# Fitting an antibody Fv to an acidic face of a 2'-5' RNA ligase family protein

A surface crowded with carboxylates is awkward to cover, because each acid that loses its water needs another polar partner. This largely helical site, on a 2'-5' RNA ligase family protein from a candidate division Zixibacteria bacterium, also mixes an arginine and several hydrophobic side chains in among its acids. All structures and binding outcomes here were computed, and none was measured.

Target: MYGIVSELPDPYYQIVEDIWDELERECGLSGIKAAPIPHFSWHVAEQYDINKSAQIIEELASGTSPFRVRTGGIAVFTGENPIIQIPVVRTGEINSLHERIWNAIQPAAKNMVEDFESAHWIPHISLAYPDVDRDNLNCAMQLLAFRDFRWHFNINSISLIGNEIDHEAERVFKIEFGK

Starting Fv: VH: QVQLQESGPGLVAPSQSLSITCTVSGFSLTIYGVNWVRQPPGKGLEWLGMITSKGKTKYNSALKSRLSISKDNSKSQVFLKMNSLHTDDTARYYCARGLVRTLAYWGQGTTVTVSS VL: DIVLTQSPASLSASVGETVTITCRASGNIGYRLAWYQQKQGKSPQLLVYYARLLGDGVPSRFSGSGSGTQYSLKINSLQPDDFGSYYCQHYSKEYTFGGGTKLEIK

Numbering runs sequentially along each chain, with no antibody numbering scheme. Binder residues are marked VH or VL, and unmarked residues belong to the target. At the outset, VL lay against the stretch from D10 to D18, while VH reached E26, Q142 and L143. Each mutant was compared with the parent sequence, meaning the best design up to that point.

## VH I31W and VL Y31L

VH I31, in CDR-H1, rested against Q142 and L143. VL Y31, in CDR-L1, hydrogen-bonded to D10 and lay against D10, P11 and Q14.

The predicted verdict was detrimental, and the parent sequence stayed. The mutant could not be placed reliably on the target. Leucine cannot make the tyrosine's hydrogen bond and tryptophan may have been too bulky, but neither was tested alone.

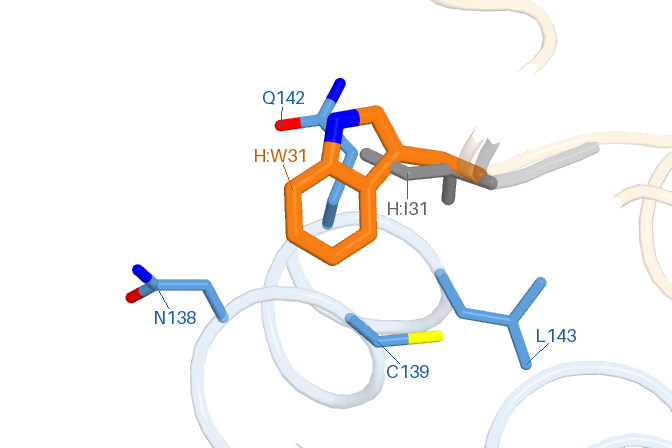
VH I31W near target N138, C139, Q142 and L143, with the old side chain gray, the new one orange and target residues blue. These views use one predicted model apiece and draw its polar contacts as dashes; the description keeps to bonds found in a majority of the models.

## VL R32T and VL L53F

VL R32, in CDR-L1, formed salt bridges with E17 and D18 and leaned on Q14. VL L53, in CDR-L2, touched Y12.

This mutant was predicted to bind more loosely and was dropped. Its position on the target was uncertain. Threonine lacks arginine's reach and charge, a plausible cause, though the larger phenylalanine may have contributed.

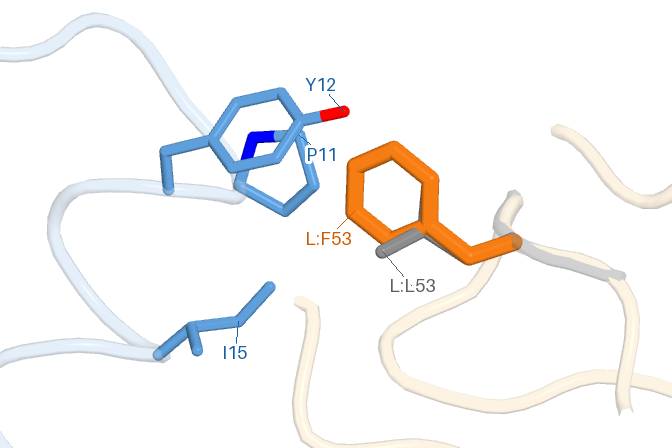
VL L53F near target P11, Y12 and I15, with the mutant laid onto the earlier design's pose.

## VH S53V and VH L99D

VH S53, in CDR-H2, hydrogen-bonded to E26 through both backbone and side chain. VH L99, in CDR-H3, only grazed R147.

With these replacements, modelled binding was greatly enhanced, and the mutant became the parent sequence. VH V53 settled against E26 and L143, while VH D99 had no consistent partner. VH T52 and the VH K54 backbone now hydrogen-bonded to E26, and VH I31 lost its packing on Q142. The loop seems to have gained nonpolar contact while keeping the acid satisfied, although the credit cannot be split between the replacements.

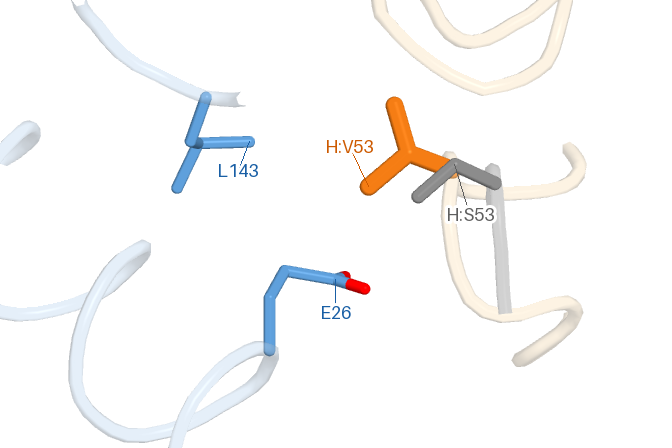
VH S53V near target E26 and L143, with the old binder laid onto the new pose.

## VH T52W and VL R52Y

VH T52, in CDR-H2, touched and hydrogen-bonded to E26. VL R52, in CDR-L2, skimmed D10 and P11.

In silico, affinity was on par with the parent sequence, which was retained. VH W52 lay against R25 and E26 without the hydrogen bond, and VH K56 lost its bond to the R25 backbone. VL Y52 made no lasting contact. Added packing may have offset the polar losses.

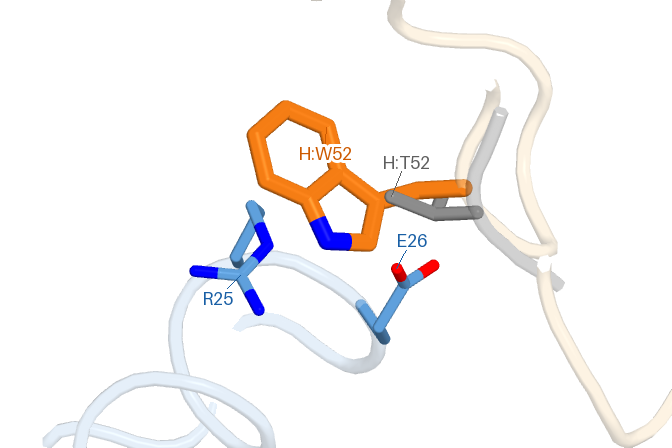
VH T52W near target R25 and E26.

## VH K54R, VL R32L and VL Y50V

VH K54 touched E26 and bonded to it through its backbone, and VL R32 paired with E17 and D18. VL Y50, in CDR-L2, covered P11, Q14, I15 and D18 and hydrogen-bonded to D18.

Per the model, the combination probably lowered affinity sharply, so it was discarded. No dependable pose emerged. The VH replacement conserved charge, whereas both VL replacements removed polar partners of D18, making them the likelier causes.

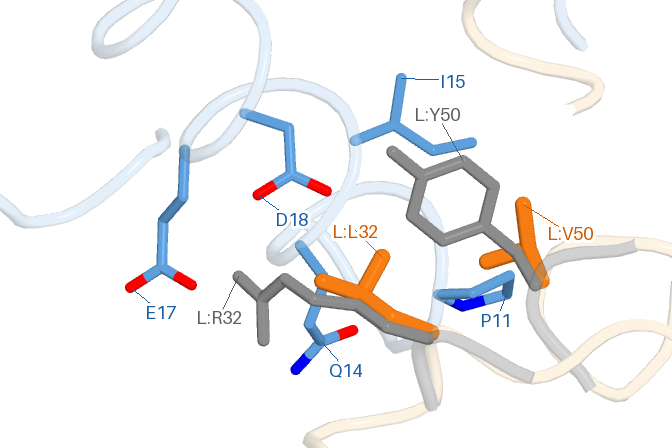
VL Y50V and VL R32L near target P11, Q14, I15, E17 and D18, with the mutant laid onto the earlier design's pose.

## VL G30A and VL R32Q

VL G30, in CDR-L1, brushed Q14, near the salt bridges from VL R32 to E17 and D18.

The computed verdict was strongly detrimental, leaving the parent sequence unchanged. The binding arrangement was unresolved. Glutamine can donate hydrogen bonds but carries no charge, so polarity alone may be insufficient here. Alanine could also have strained the loop.

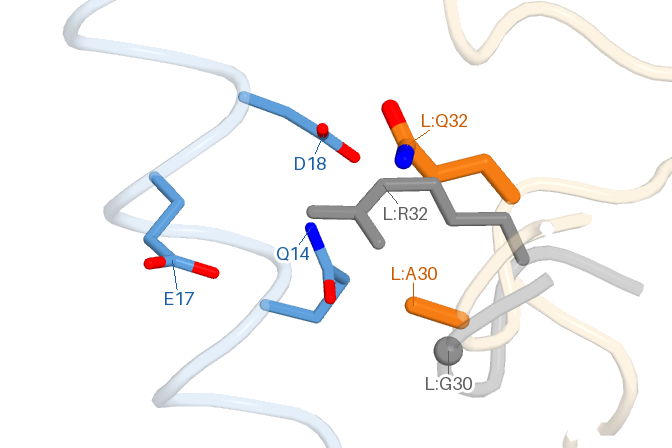
VL R32Q and VL G30A near target Q14, E17 and D18.

## VH K54T and VH R101L

VH K54 held E26 through packing and a backbone hydrogen bond. VH R101, in CDR-H3, formed a salt bridge with D18 but sat near the like-charged R25.

The mutant was predicted to bind more tightly and was carried forward. VH T54 touched E26 and offered it a side-chain hydrogen bond. VH L101 still touched D18, giving up both the salt bridge and the repulsion, and VH V100 lost its packing on R147. A short hydroxyl side chain plausibly suited E26, though its effect was not isolated.

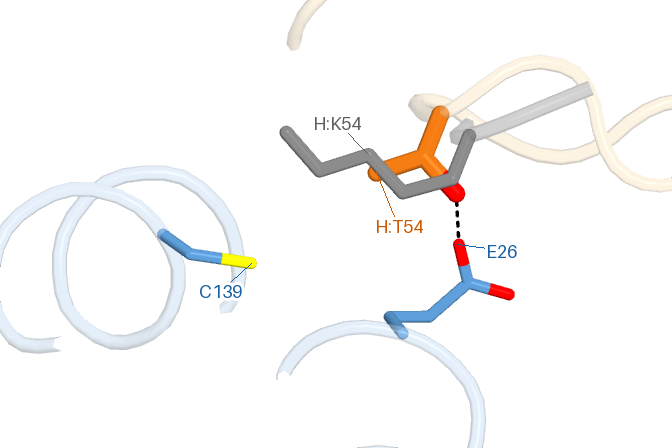
VH K54T near target E26 and C139.

## VH D99N and VL L53V

VH D99 had no regular target contact, and VL L53 rested on P11.

With this pair applied, binding was reduced in the model, and neither replacement was kept. VH N99 barely reached R147, and VL V53 only grazed P11. Valine was perhaps too short for that nonpolar patch, but losing the aspartate's charge may also have mattered.

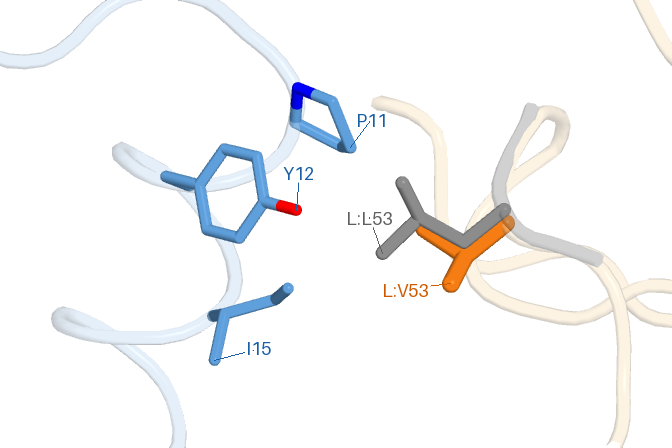
VL L53V near target P11, Y12 and I15.

## VH K56I and VH G98E

VH K56, in CDR-H2, lay against R25. VH G98, in CDR-H3, had no stable contact.

Computed affinity improved, making this the new parent sequence. VH I56 kept the contact with R25 without placing a positive charge beside it, which may have helped. VH E98 came close to the like-charged E22, so its contacts offered no explanation for the gain.

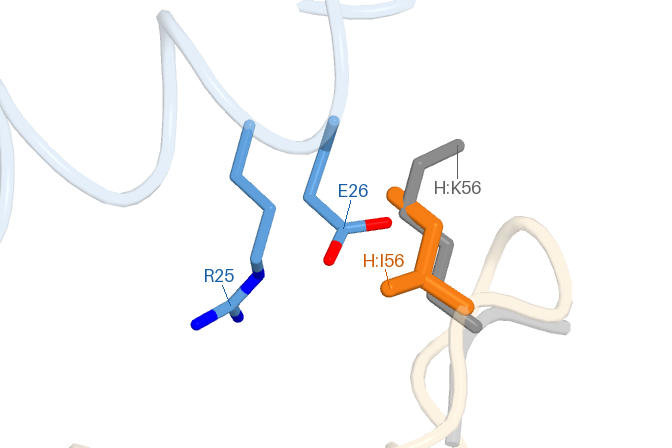
VH K56I near target R25 and E26.

## VH T30I and VH I31S

In CDR-H1, VH T30 skimmed Q142, and VH I31 now rested on F146.

According to the model, affinity probably changed little, and the parent sequence stood. VH I30 remained marginal to Q142, while VH S31 exchanged the F146 packing for a hydrogen bond to Q142, apparently an even trade.

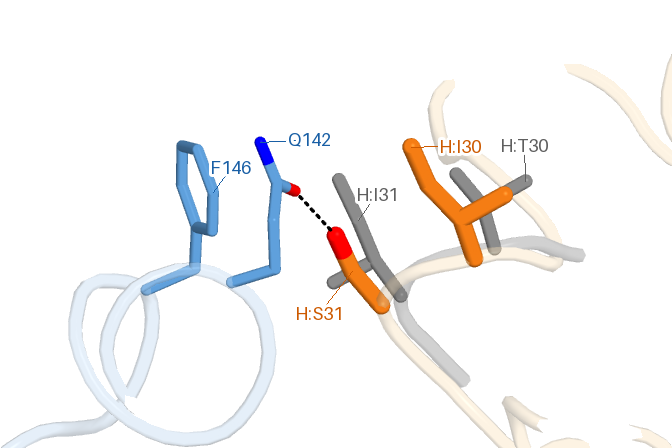
VH I31S and VH T30I near target Q142 and F146.

## VH T30I, VH L101R and VL R52E

VH T30 grazed Q142, VH L101 touched D18, and VL R52 hydrogen-bonded to the D10 backbone in this model.

The predicted verdict was beneficial, and all three replacements entered the parent sequence. VH I30 still barely met Q142, the restored VH R101 touched D18 near R25, and VL E52 only skimmed D10 and P11. These contacts did not explain the improvement. Since VH 101 had now changed in both directions within improved mutants, neither residue was clearly preferable there.

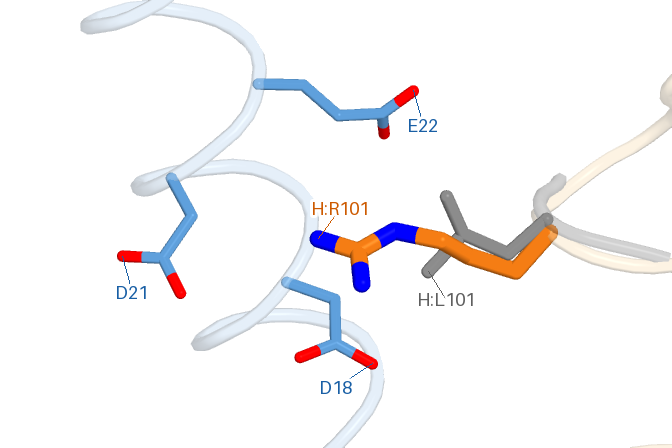
VH L101R near target D18, D21 and E22.

## VH I31S and VH Y32F

VH I31 lay against F146, which the neighboring VH Y32 scarcely reached.

The mutant was expected to bind much like the parent sequence and was not adopted. VH S31 bonded to the Q142 backbone, and VH F32 took over the F146 packing. VH V53 also gained contact with L143, and VH R101 a salt bridge with D18. The additional contacts brought no clear predicted benefit.

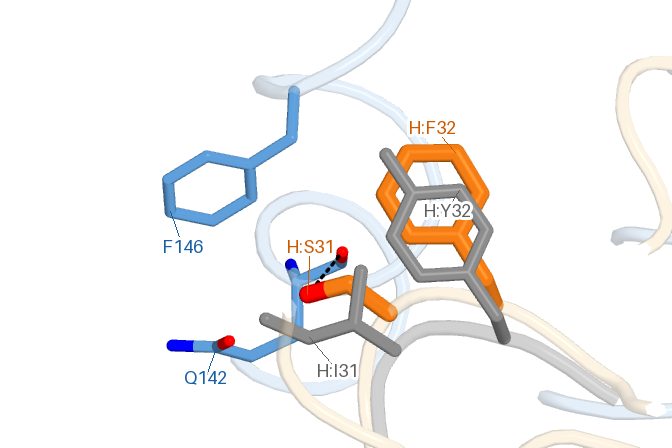
VH I31S and VH Y32F near target Q142 and F146.

## VH I31M and VL Y50V

VH I31 touched F146, while VL Y50 spanned P11, Q14, I15 and D18, hydrogen-bonding to the last.

With both replaced, predicted binding was greatly reduced, and the mutant was set aside. It had no trustworthy pose. VL Y50V had now appeared in two steep declines, suggesting that valine could not stand in for the ring and hydroxyl, although methionine may have shared the cost.

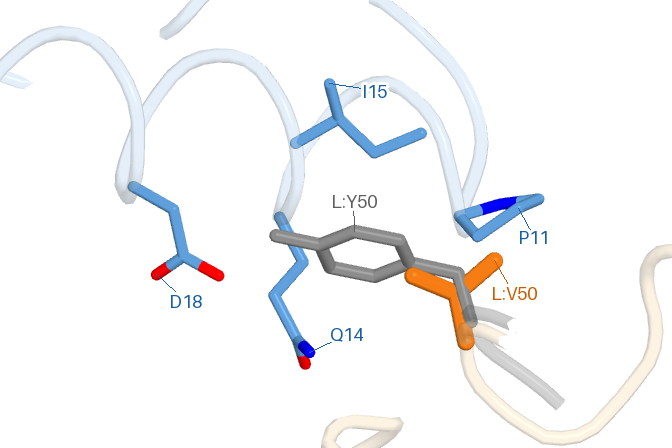
VL Y50V near target P11, Q14, I15 and D18.

## VH V53A, VH I56F and VL R32P

VH V53 touched E26, VH I56 touched R25, and VL R32 bridged E17 and D18.

In silico, affinity fell far below that of the parent sequence, which remained in place. The complex could not be modelled with confidence. Proline removed the charge and may have distorted CDR-L1, while the VH replacements could have upset packing around E26 and R25.

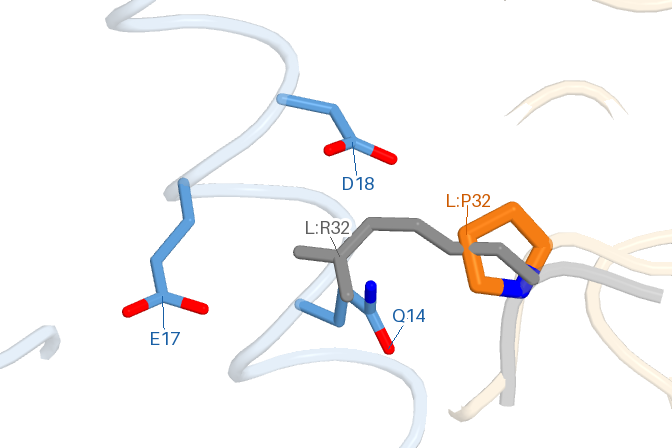
VL R32P near target Q14, E17 and D18.

## VH T52S and VH V100I

VH T52 touched and hydrogen-bonded to E26. VH V100, in CDR-H3, had no persistent contact.

Per the model, affinity was probably about the same, so the parent sequence was kept. VH S52 preserved the hydrogen bond with less packing, and VH I100 reached R147. These small changes may have cancelled or simply mattered little.

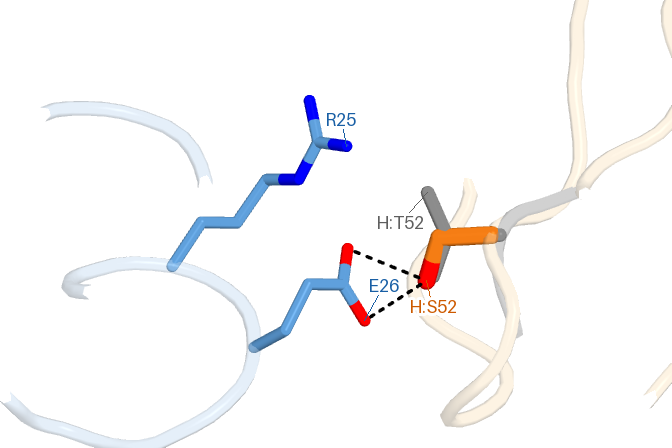
VH T52S near target R25 and E26.

## VH I30Q and VL R32Y

VH I30 brushed Q142, and VL R32 lay against Q14 while pairing with E17 and D18.

The computed verdict was strongly detrimental, and the mutant was not retained. Its placement was again unreliable. Given the marginal contact at VH 30, the likelier cause was that tyrosine supplied bulk and a hydroxyl but no positive charge.

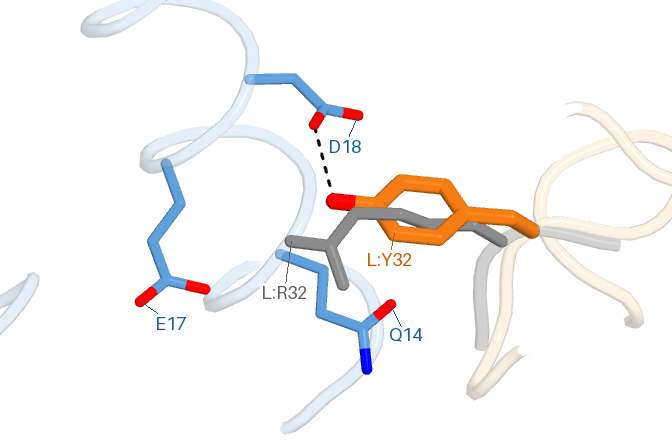
VL R32Y near target Q14, E17 and D18.

## The resulting design and what the predictions favor

The best design carried VH T30I, S53V, K54T, K56I, G98E and L99D, together with VL R52E. It was predicted to bind far better than the starting Fv, with a confidently modelled interface.

Final Fv: VH: QVQLQESGPGLVAPSQSLSITCTVSGFSLIIYGVNWVRQPPGKGLEWLGMITVTGITKYNSALKSRLSISKDNSKSQVFLKMNSLHTDDTARYYCAREDVRTLAYWGQGTTVTVSS VL: DIVLTQSPASLSASVGETVTITCRASGNIGYRLAWYQQKQGKSPQLLVYYAELLGDGVPSRFSGSGSGTQYSLKINSLQPDDFGSYYCQHYSKEYTFGGGTKLEIK

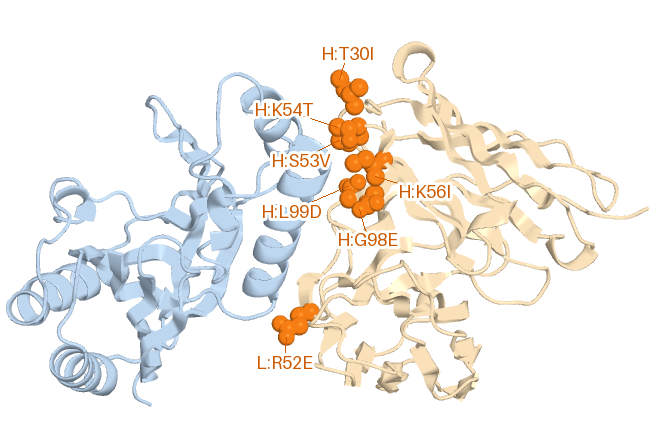
The whole final complex, with the target pale blue, the binder pale orange and side chains that differ from the start as orange spheres.

The predictions favored a long cationic side chain at VL 32 for E17 and D18, and a tyrosine at VL 50 to cover P11, Q14 and I15 while bonding to D18. Every mutant that replaced either fared worse, though always alongside other replacements. More tentatively, they favored VL Y31 against D10 and a leucine at VL 53 against P11 and Y12.

On the VH side, they favored surrounding E26 with compact residues: hydroxyl-bearing side chains at VH 52 and 54, with valine between them, and an uncharged isoleucine at VH 56 against R25. VH 52 appeared tolerant, as did the CDR-H1 edge near Q142 and F146, where serine could replace VH I31. The acids at VH 98 and 99 and VL 52 arrived in improved mutants, but their roles remained unexplained.

The main things to avoid, by these predictions, were neutralizing VL R32, shrinking VL Y50 and assuming that extra contacts at the rim would strengthen binding.